User: The target here is FabZ, the 3-hydroxyacyl-[acyl-carrier-protein] dehydratase of bacterial fatty acid synthesis. What catches my eye at the chosen site is a tyrosine on a strand, with a phenylalanine just before it and a short run of backbone just after. These are the two chains.
Target: MDIREIQAALPHRYPMLLVDRVLEVSDDHIVAIKNVTINEPFFNGHFPHYPVMPGVLIMEALAQTAGVLELSKEENKGKLVFYAGMDKVKFKKQVVPGDQLVMTATFIKRRGTIAVVEARAEVDGKLAASGTLTFACGQ
Starting binder: SERAREIVRRMRRYLEEYIRGEGLDIEIESIEVEEDGEYIRIRAVFRARDGDRVYRAPLSFRPSKDAEEELRDIAIFFAEHAHQRMLLLIEASR

Modelled complex:
């Protein structure tokens, strides 16, 4: 799934779209990437002499990765899907310019208007961030 | 606890600074912090008005306790998500 297909699924645009390509997708599982470059706007002020991607934005990229899967489904066409919460969030390896985030999201429960997703982001096979995401529809 | 109250004060300060600085049309309704084992849970509720309608965006983030140095970033994340949710809800209701 290329960037044009991602943009058809997600409403996010520059500078808040944080998913470059989808590598794998199934009914409940998605693997995507983001290339982190020196030109990312979130390095402005974070930090002037030590560019490091904010951990919370790594979690946002994971949420968008899960969103690509859910919002590309025909049954969800025209629905509003919102982030409701992130649980058990861990920040590990720092992410810097030149890194590629490999993002994995697995849907473990869909119940009524709630979806629960386990997600992780890795750089060079090492954990950068992880957590459990909760999405709500129509709230 | 005193730690939870301190985190609430810091979160409110960071949120107020960011909302004012970016001109976001949202208000903080509540901020709650709860310590939960190796994690802290941060909950905030935001409010926005469009005419007679009031919209609320409850958000939760439960990082490990060592993420306290990330509080400014968490506040920005909350404000941006709350703002985006309000824009979408208002547009959908018009």
């Amino acid at each position: 799934m290329d960037i044009r297909e991602i943009q058809a699924a997600l409403p996010h645009r520059y500078p808040m779209l944080l998913v470059d390509r989808v590598l794998e997708v199934s009914d409940d599982h998605i693997v995507a990437i983001k290339n982190v470059t020196i030109n990312e706007p979130f390095f402005n002020g974070h930090f002037p002499h030590y560019p490091v991607m904010p951990g919370v934005l790594i979690m946002e990229a994971l949420a968008q990765t899960a969103g690509v899967l859910e919002l590309s489904k025909e049954e969800n066409k025209g629905k509003l899907v919102f982030y409701a919460g992130m649980d058990k969030v861990k920040f590990k390896k720092q992410v810097v310019p030149g890194d590629q985030l490999v993002m994995t999201a697995t849907f473990i429960k869909r119940r009524g208007t709630i979806a629960v997703v386990e997600a992780r982001a890795e750089v060079d096979g090492k954990l950068a961030a992880s957590g459990t995401l909760t999405f709500a529809c129509g709230q | 606890s005193e730690r939870a109250r301190e985190i609430v004060r810091r979160m409110r300060r960071y949120l107020e600074e960011y909302i004012r600085g970016e001109g976001l049309d949202i208000e903080i309704e509540s901020i709650e912090v709860e310590e939960d084992g190796e994690y802290i849970r941060i909950r905030a509720v935001f409010r926005a008005r469009d005419g007679d309608r009031v919209y609320r965006a409850p958000l939760s983030f439960r990082p490990s306790k060592d993420a306290e140095e990330e509080l400014r970033d968490i506040a920005i994340f909350f404000a941006e998500h709350a703002h985006q949710r309000m824009l979408l809800l208002i547009e959908a209701s018009r």
How does the binder meet that tyrosine, Tyr83?

Advisor: From two sides. A binder strand runs along the target's strand, and the backbones of Ser60, Arg62 and Ser64 hydrogen-bond with target residues between Tyr83 and Val89. A binder helix lies across the same area: Phe77 packs on the target's Val56, Glu60, Tyr83 and Met86, while Arg85, Leu88 and Leu89 cover Phe82. At the edges, the binder's Tyr39 rests on Lys88 and its Arg41 forms a salt bridge with Asp87. Keep in mind that every structure and every binding outcome we discuss is computed; none has been measured.

User: Does tyrosine 39 to valine strengthen the binding of this binder to the target?

Advisor: No, predicted binding gets much weaker. Tyr39 is on a binder strand, with its ring against the target's Lys88. With valine, the model no longer settles on one way of docking, so there are no new contacts to compare. Valine is smaller and has no aromatic ring, which probably leaves Lys88 poorly covered.

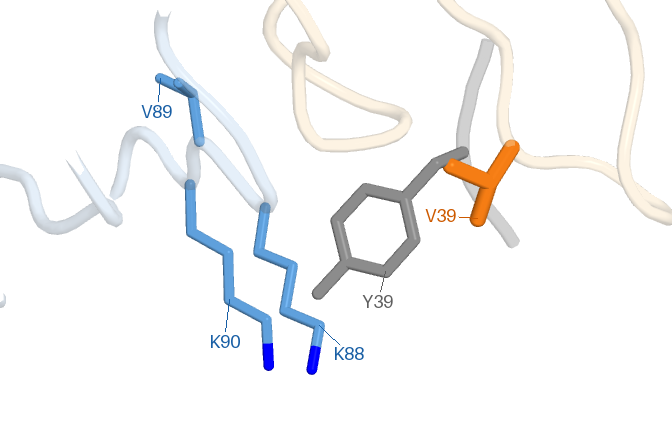
Tyrosine 39 to valine near the target's Lys88, Val89 and Lys90, with the variant laid onto the earlier pose: old side chain gray, new one orange, target residues blue. Dashes in these pictures mark polar contacts in a single prediction; the text goes by what most predictions agree on, which may be fewer bonds.

User: Tyr39 stays, then. Would arginine 62 to lysine, alanine 67 to glutamate and aspartate 73 to phenylalanine, all together, hurt how the binder sticks to the target?

Advisor: Yes, the three together are predicted to hurt. Arg62, on the strand, pairs through its backbone with the target's Met86, Lys88 and Val89; Lys62 keeps only the Val89 pairing and sits near Lys92, a like charge. Glu67 loses the loop's packing on Phe91. On the helix, residue 73 moves from Val56 to His46 and Pro54. The whole pose shifts, and the repulsion at Lys92 may contribute, but the mutations can't be separated.

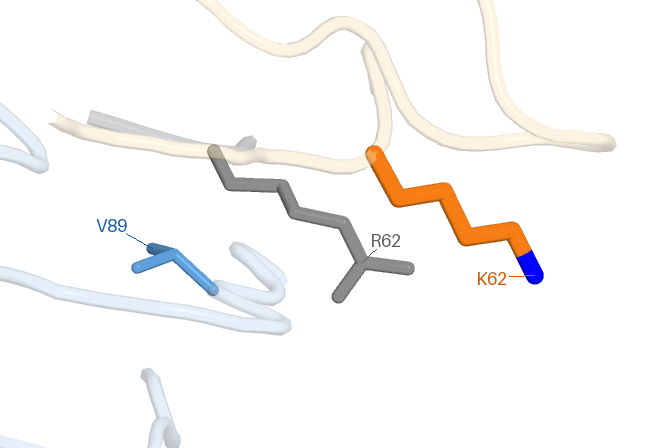
Arginine 62 to lysine near the target's Val89, with the old binder laid onto the new pose.

User: Characterise the effect of leucine 89 to methionine on binding to the target, again from the starting design.

Advisor: Neutral: predicted binding is about unaltered, so the working design stays as it is. Residue 89 is near the end of the helix and packs on the target's Phe82 before and after. Both side chains are greasy and similar in size, which probably explains the tie.

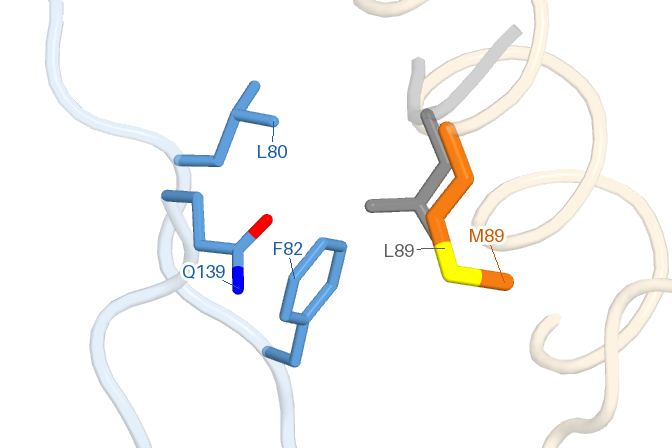
Leucine 89 to methionine near the target's Leu80, Phe82 and Gln139.

User: Weaker or stronger: the binder with serine 60 to alanine, phenylalanine 77 to leucine and arginine 85 to tyrosine?

Advisor: Much weaker, by prediction. Ser60 pairs with the target's strand through its backbone, Phe77 fills the space between Val56, Glu60, Tyr83 and Met86, and Arg85 lies on Phe82. With all three changed, no dependable docking emerges. Leucine is smaller than phenylalanine and may fill that space less well, but this design can't show which mutation matters most.

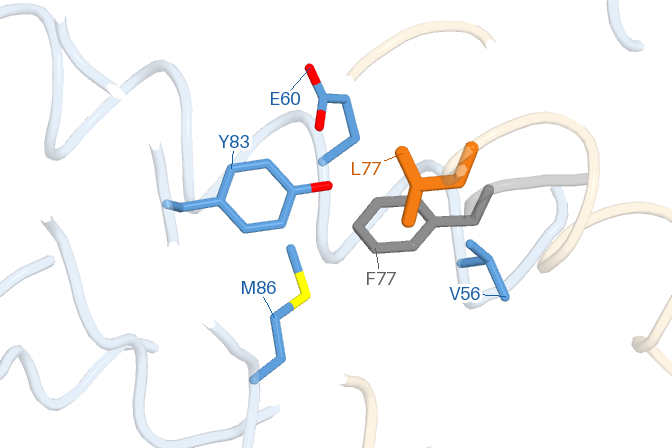
Phenylalanine 77 to leucine near the target's Val56, Glu60, Tyr83 and Met86.

User: Does the set phenylalanine 61 to tryptophan, glutamate 70 to asparagine and phenylalanine 77 to leucine strengthen binding?

Advisor: No, it is predicted to get much weaker. Phe61, on the strand, packs on the target's Met86, Val89 and Phe91; Glu70, on the helix, also touches Phe91; Phe77 has the role just described. Again the model finds no pose it can stand behind. Tryptophan may be too bulky for Phe61's place, though leucine 77 is present here too and the blame can't be divided.

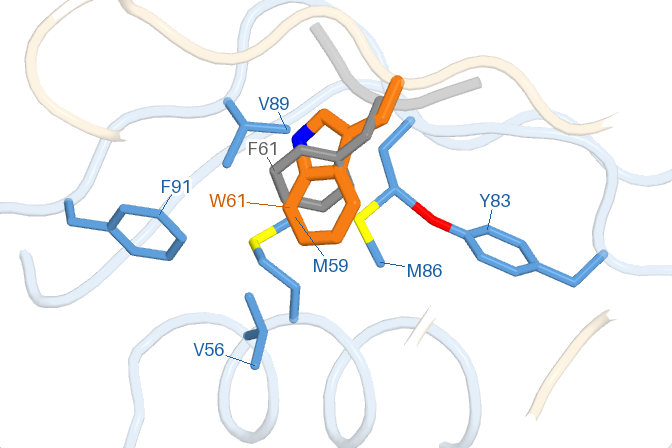
Phenylalanine 61 to tryptophan near the target's Val56, Met59, Tyr83, Met86, Val89 and Phe91.

User: Would alanine 67 to leucine, on its own, hurt how the binder sticks to the target?

Advisor: Yes, it's predicted to hurt. Ala67 is in a loop, against the target's Phe91. Leu67 makes no lasting contact, and the binder shifts: Arg41 loses its salt bridge with Asp87, and Ser60 its backbone hydrogen bond to Tyr83. Pro58 gains contacts with Ala84, Gly85 and Met86, evidently not enough to compensate. The likely reason is size, with leucine too large for a spot that suits alanine.

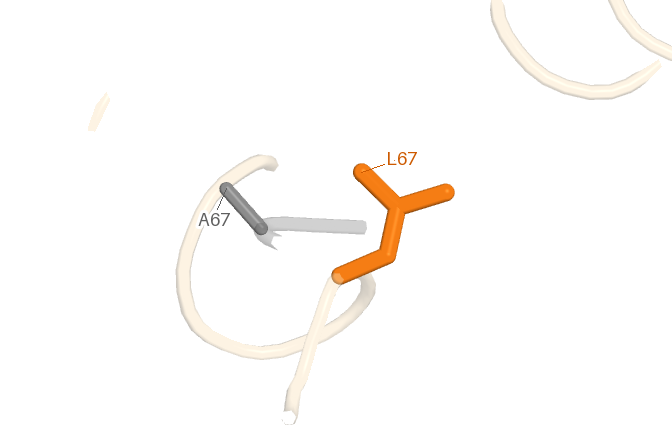
Alanine 67 to leucine, with the old binder laid onto the new pose and no target residue close enough to be drawn.

User: Back to position 39. Characterise the effect of tyrosine 39 to glutamine.

Advisor: Unfavourable: predicted binding suffers badly. As with valine, the docking becomes uncertain and the packing on Lys88 can't be relied on. Glutamine is longer than valine and polar, yet fares no better in kind, so the missing aromatic ring is the plausible common factor.

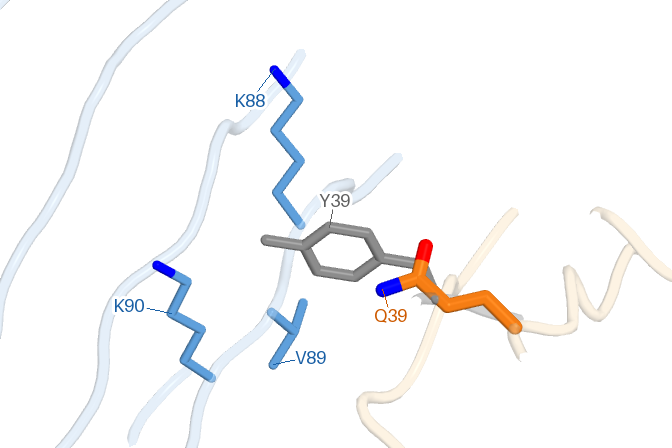
Tyrosine 39 to glutamine near the target's Lys88, Val89 and Lys90.

User: Weaker or stronger: the binder with phenylalanine 78 to methionine?

Advisor: Stronger, by prediction, so methionine 78 joins the working design. The contacts don't say why. Phe78, on the helix, only grazes the target's Tyr83, and Met78 has no steady contact at all. Any benefit may come from within the binder, but that is a guess.

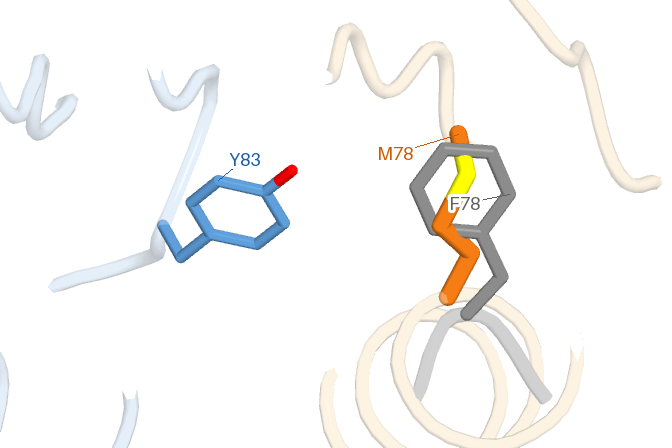
Phenylalanine 78 to methionine near the target's Tyr83.

User: With methionine 78 in place, does adding leucine 59 to lysine, glutamate 69 to tyrosine and leucine 88 to histidine strengthen binding?

Advisor: Yes, it is predicted to strengthen binding, and all three are carried forward. On the strand, Leu59 had only a loose touch on Tyr83 and Ala84; Lys59 packs on Tyr83 and its side chain hydrogen-bonds that residue's backbone. On the helix, Tyr69 comes just within reach of Phe91, and His88 covers Leu80 as well as Phe82. The added polar bond and aromatic contact are plausible reasons, but the gain belongs to the trio.

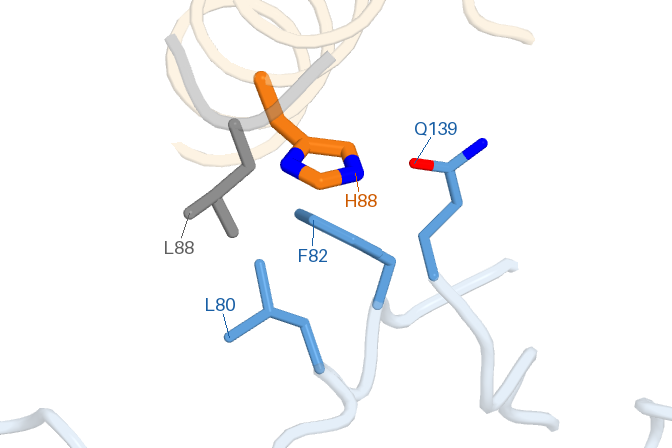
Leucine 88 to histidine near the target's Leu80, Phe82 and Gln139.

User: Would arginine 62 to asparagine hurt this new working design?

Advisor: No, it should help, according to the prediction, and asparagine 62 is kept. The backbone pairing with the target's Met86, Lys88 and Val89 is unchanged. Arg62 had a salt bridge with Asp87; Asn62 replaces it with a hydrogen bond and still packs there. Perhaps a smaller, neutral side chain fits more easily, though the contacts alone don't show why it beats the salt bridge.

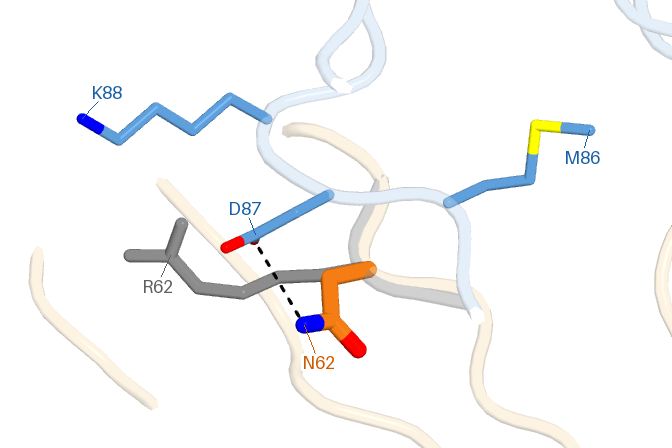
Arginine 62 to asparagine near the target's Met86, Asp87 and Lys88.

User: Characterise the effect of tyrosine 39 to glutamate, aspartate 73 to tyrosine and phenylalanine 77 to tyrosine, made together.

Advisor: Unfavourable: binding is predicted to suffer badly, even though the contacts look rich. Glu39 hydrogen-bonds the backbone of Lys88, Tyr73 touches His46 and Val56, and Tyr77 keeps phenylalanine's packing while adding a hydrogen bond to Glu60. Losing the ring at 39 may weigh most, since that position also tolerated neither valine nor glutamine, but this set doesn't isolate it.

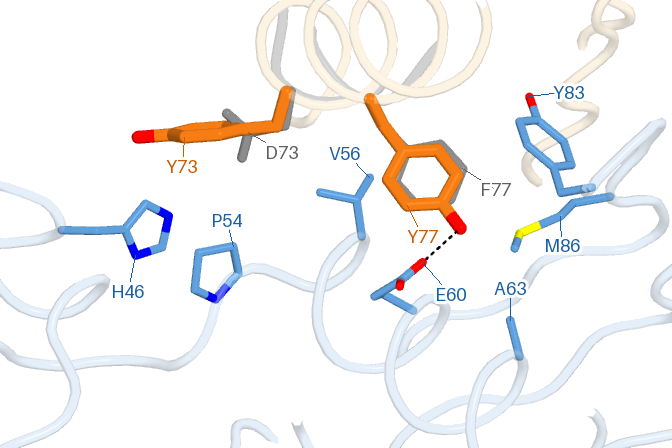
Phenylalanine 77 to tyrosine and aspartate 73 to tyrosine near the target's His46, Pro54, Val56, Glu60, Ala63, Tyr83 and Met86.

User: Weaker or stronger: the working design with lysine 59 to glutamine, glutamate 70 to methionine and histidine 88 to tryptophan?

Advisor: Much weaker, the model expects, and the contacts don't explain it. Gln59 keeps the hydrogen bond to Tyr83's backbone but loses the packing. Met70 still touches Phe91 and adds Gly55, and Trp88 covers Leu80 and Phe82 just as histidine does. Nothing here singles out one mutation.

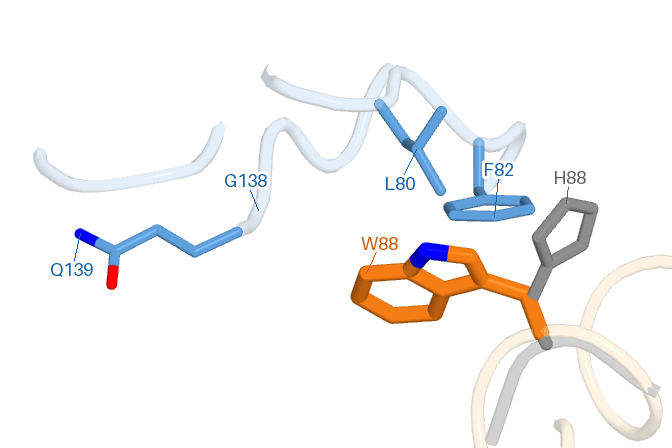
Histidine 88 to tryptophan near the target's Leu80, Phe82, Gly138 and Gln139.

User: Does lysine 59 to phenylalanine strengthen binding?

Advisor: No, predicted binding gets much weaker. Phe59 packs on Tyr83 and Gly85, but the side chain's hydrogen bond to Tyr83's backbone is gone, and so is Ser60's backbone bond to the same residue. Phenylalanine has no polar group to replace lysine's, which probably matters more than the extra packing.

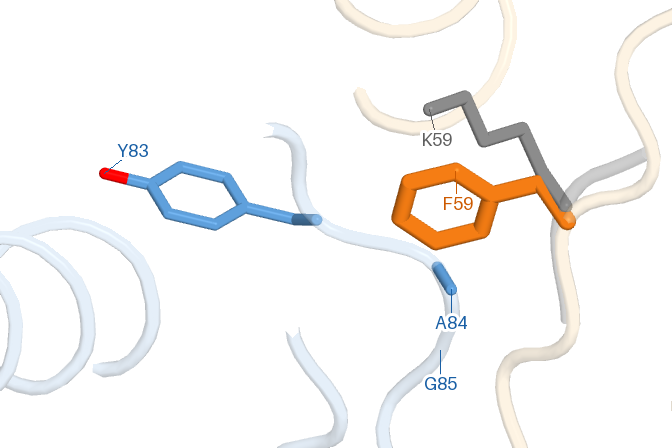
Lysine 59 to phenylalanine near the target's Tyr83, Ala84 and Gly85.

User: Would phenylalanine 77 to serine hurt how the working design sticks to the target?

Advisor: Yes, it's predicted to hurt. Ser77 exchanges packing on Val56, Glu60, Tyr83 and Met86 for one hydrogen bond to Tyr83. Glu70 gains contacts with Gly55 and Val56, while Lys59 and Ser60 lose some of their hold on Tyr83. Serine is probably just too small and polar for this greasy spot.

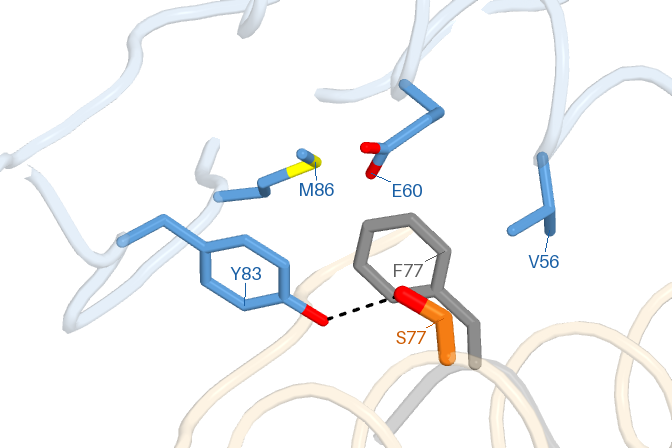
Phenylalanine 77 to serine near the target's Val56, Glu60, Tyr83 and Met86.

User: Characterise the effect of isoleucine 74 to asparagine.

Advisor: Unfavourable: binding is predicted to suffer badly. Residue 74, on the helix, only brushes the target's Val56 either way, and Glu70 even gains a hydrogen bond to Gly55's backbone. The contacts therefore don't account for the size of the loss; a polar side chain replacing a greasy one is the likeliest culprit.

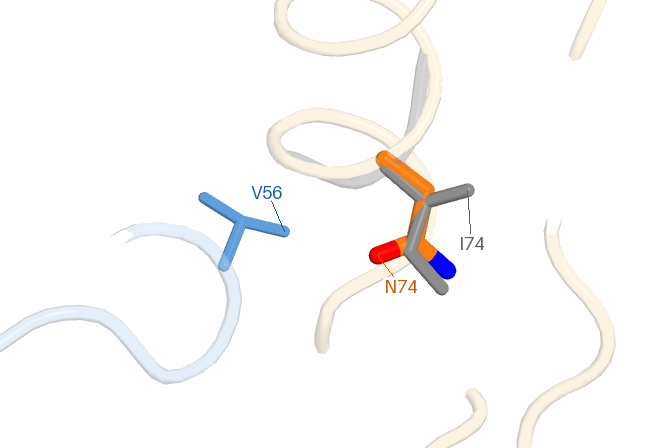
Isoleucine 74 to asparagine near the target's Val56.

User: Weaker or stronger: the working design with proline 58 to valine?

Advisor: Much weaker, by prediction. Pro58, on the strand, makes only light contact with the target's Ala84, yet with valine the docking is no longer clear. So little contact is at stake that the cause may lie in the binder's own shape, since proline stiffens a backbone and valine doesn't in the same way.

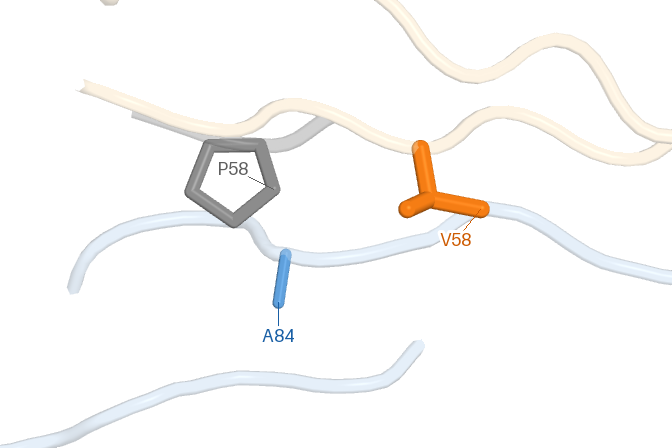
Proline 58 to valine near the target's Ala84, with the variant laid onto the earlier pose.

User: Does the combination of tyrosine 39 to glutamate, phenylalanine 61 to methionine and alanine 67 to threonine strengthen binding?

Advisor: No, it is predicted to become much weaker. Glu39 hardly reaches Lys88, Met61 keeps Met86 but loses Val56 and Val89, and Thr67 loses Phe91. The pose moves, and Tyr69's new packing on Phe91 doesn't make up for it. Lost greasy and aromatic cover is a reasonable explanation, shared among the three.

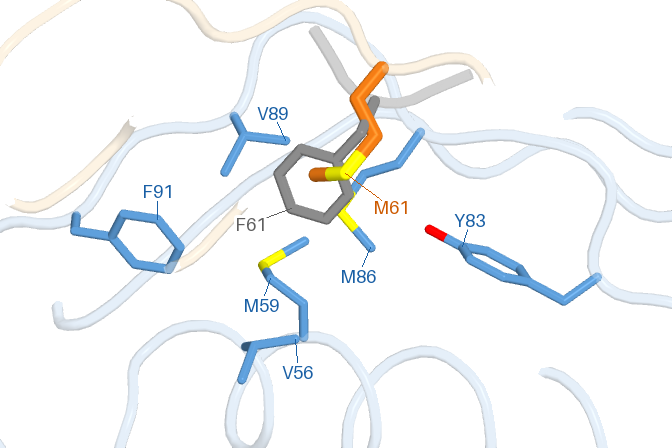
Phenylalanine 61 to methionine near the target's Val56, Met59, Tyr83, Met86, Val89 and Phe91.

User: So which design comes out ahead?

Advisor: The one completed by asparagine 62. It carries lysine 59, asparagine 62, tyrosine 69, methionine 78 and histidine 88, and is predicted to bind far more strongly than the starting design.
Final binder: SERAREIVRRMRRYLEEYIRGEGLDIEIESIEVEEDGEYIRIRAVFRARDGDRVYRAPKSFNPSKDAEYELRDIAIFMAEHAHQRMLHLIEASR

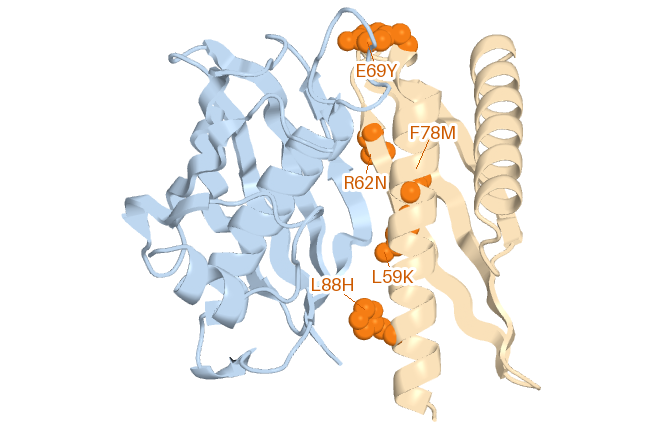
The whole final complex, target pale blue and binder pale orange, with the side chains that differ from the start as orange spheres.

User: What does this target want from a binder?

Advisor: The predictions favor a strand that pairs with the target from Tyr83 to Val89, beside a helix that covers Val56, Phe82, Tyr83 and Met86.

On the strands, keep tyrosine at 39 over Lys88: valine and glutamine each fail alone, and glutamate fails in both combinations. At 59, lysine is favored over phenylalanine, with its polar bond to Tyr83's backbone. At 62, asparagine facing Asp87 is favored over arginine. Keep proline at 58, and phenylalanine at 61, though its replacements were tried only in combinations.

In the loop, position 67 should stay as small as alanine. Leucine fails alone, and glutamate and threonine, both larger, also lose Phe91 in their sets.

On the helix, 77 needs a large greasy side chain. Serine is worse alone, while leucine and tyrosine appear only in losing sets. Keep isoleucine at 74. Leucine and methionine are interchangeable at 89, and methionine is favored at 78. Histidine at 88 and tyrosine at 69 come from a winning trio, so their separate worth is unknown.

Above all, avoid judging by contacts alone: several designs keep or gain them and are still predicted to bind much worse.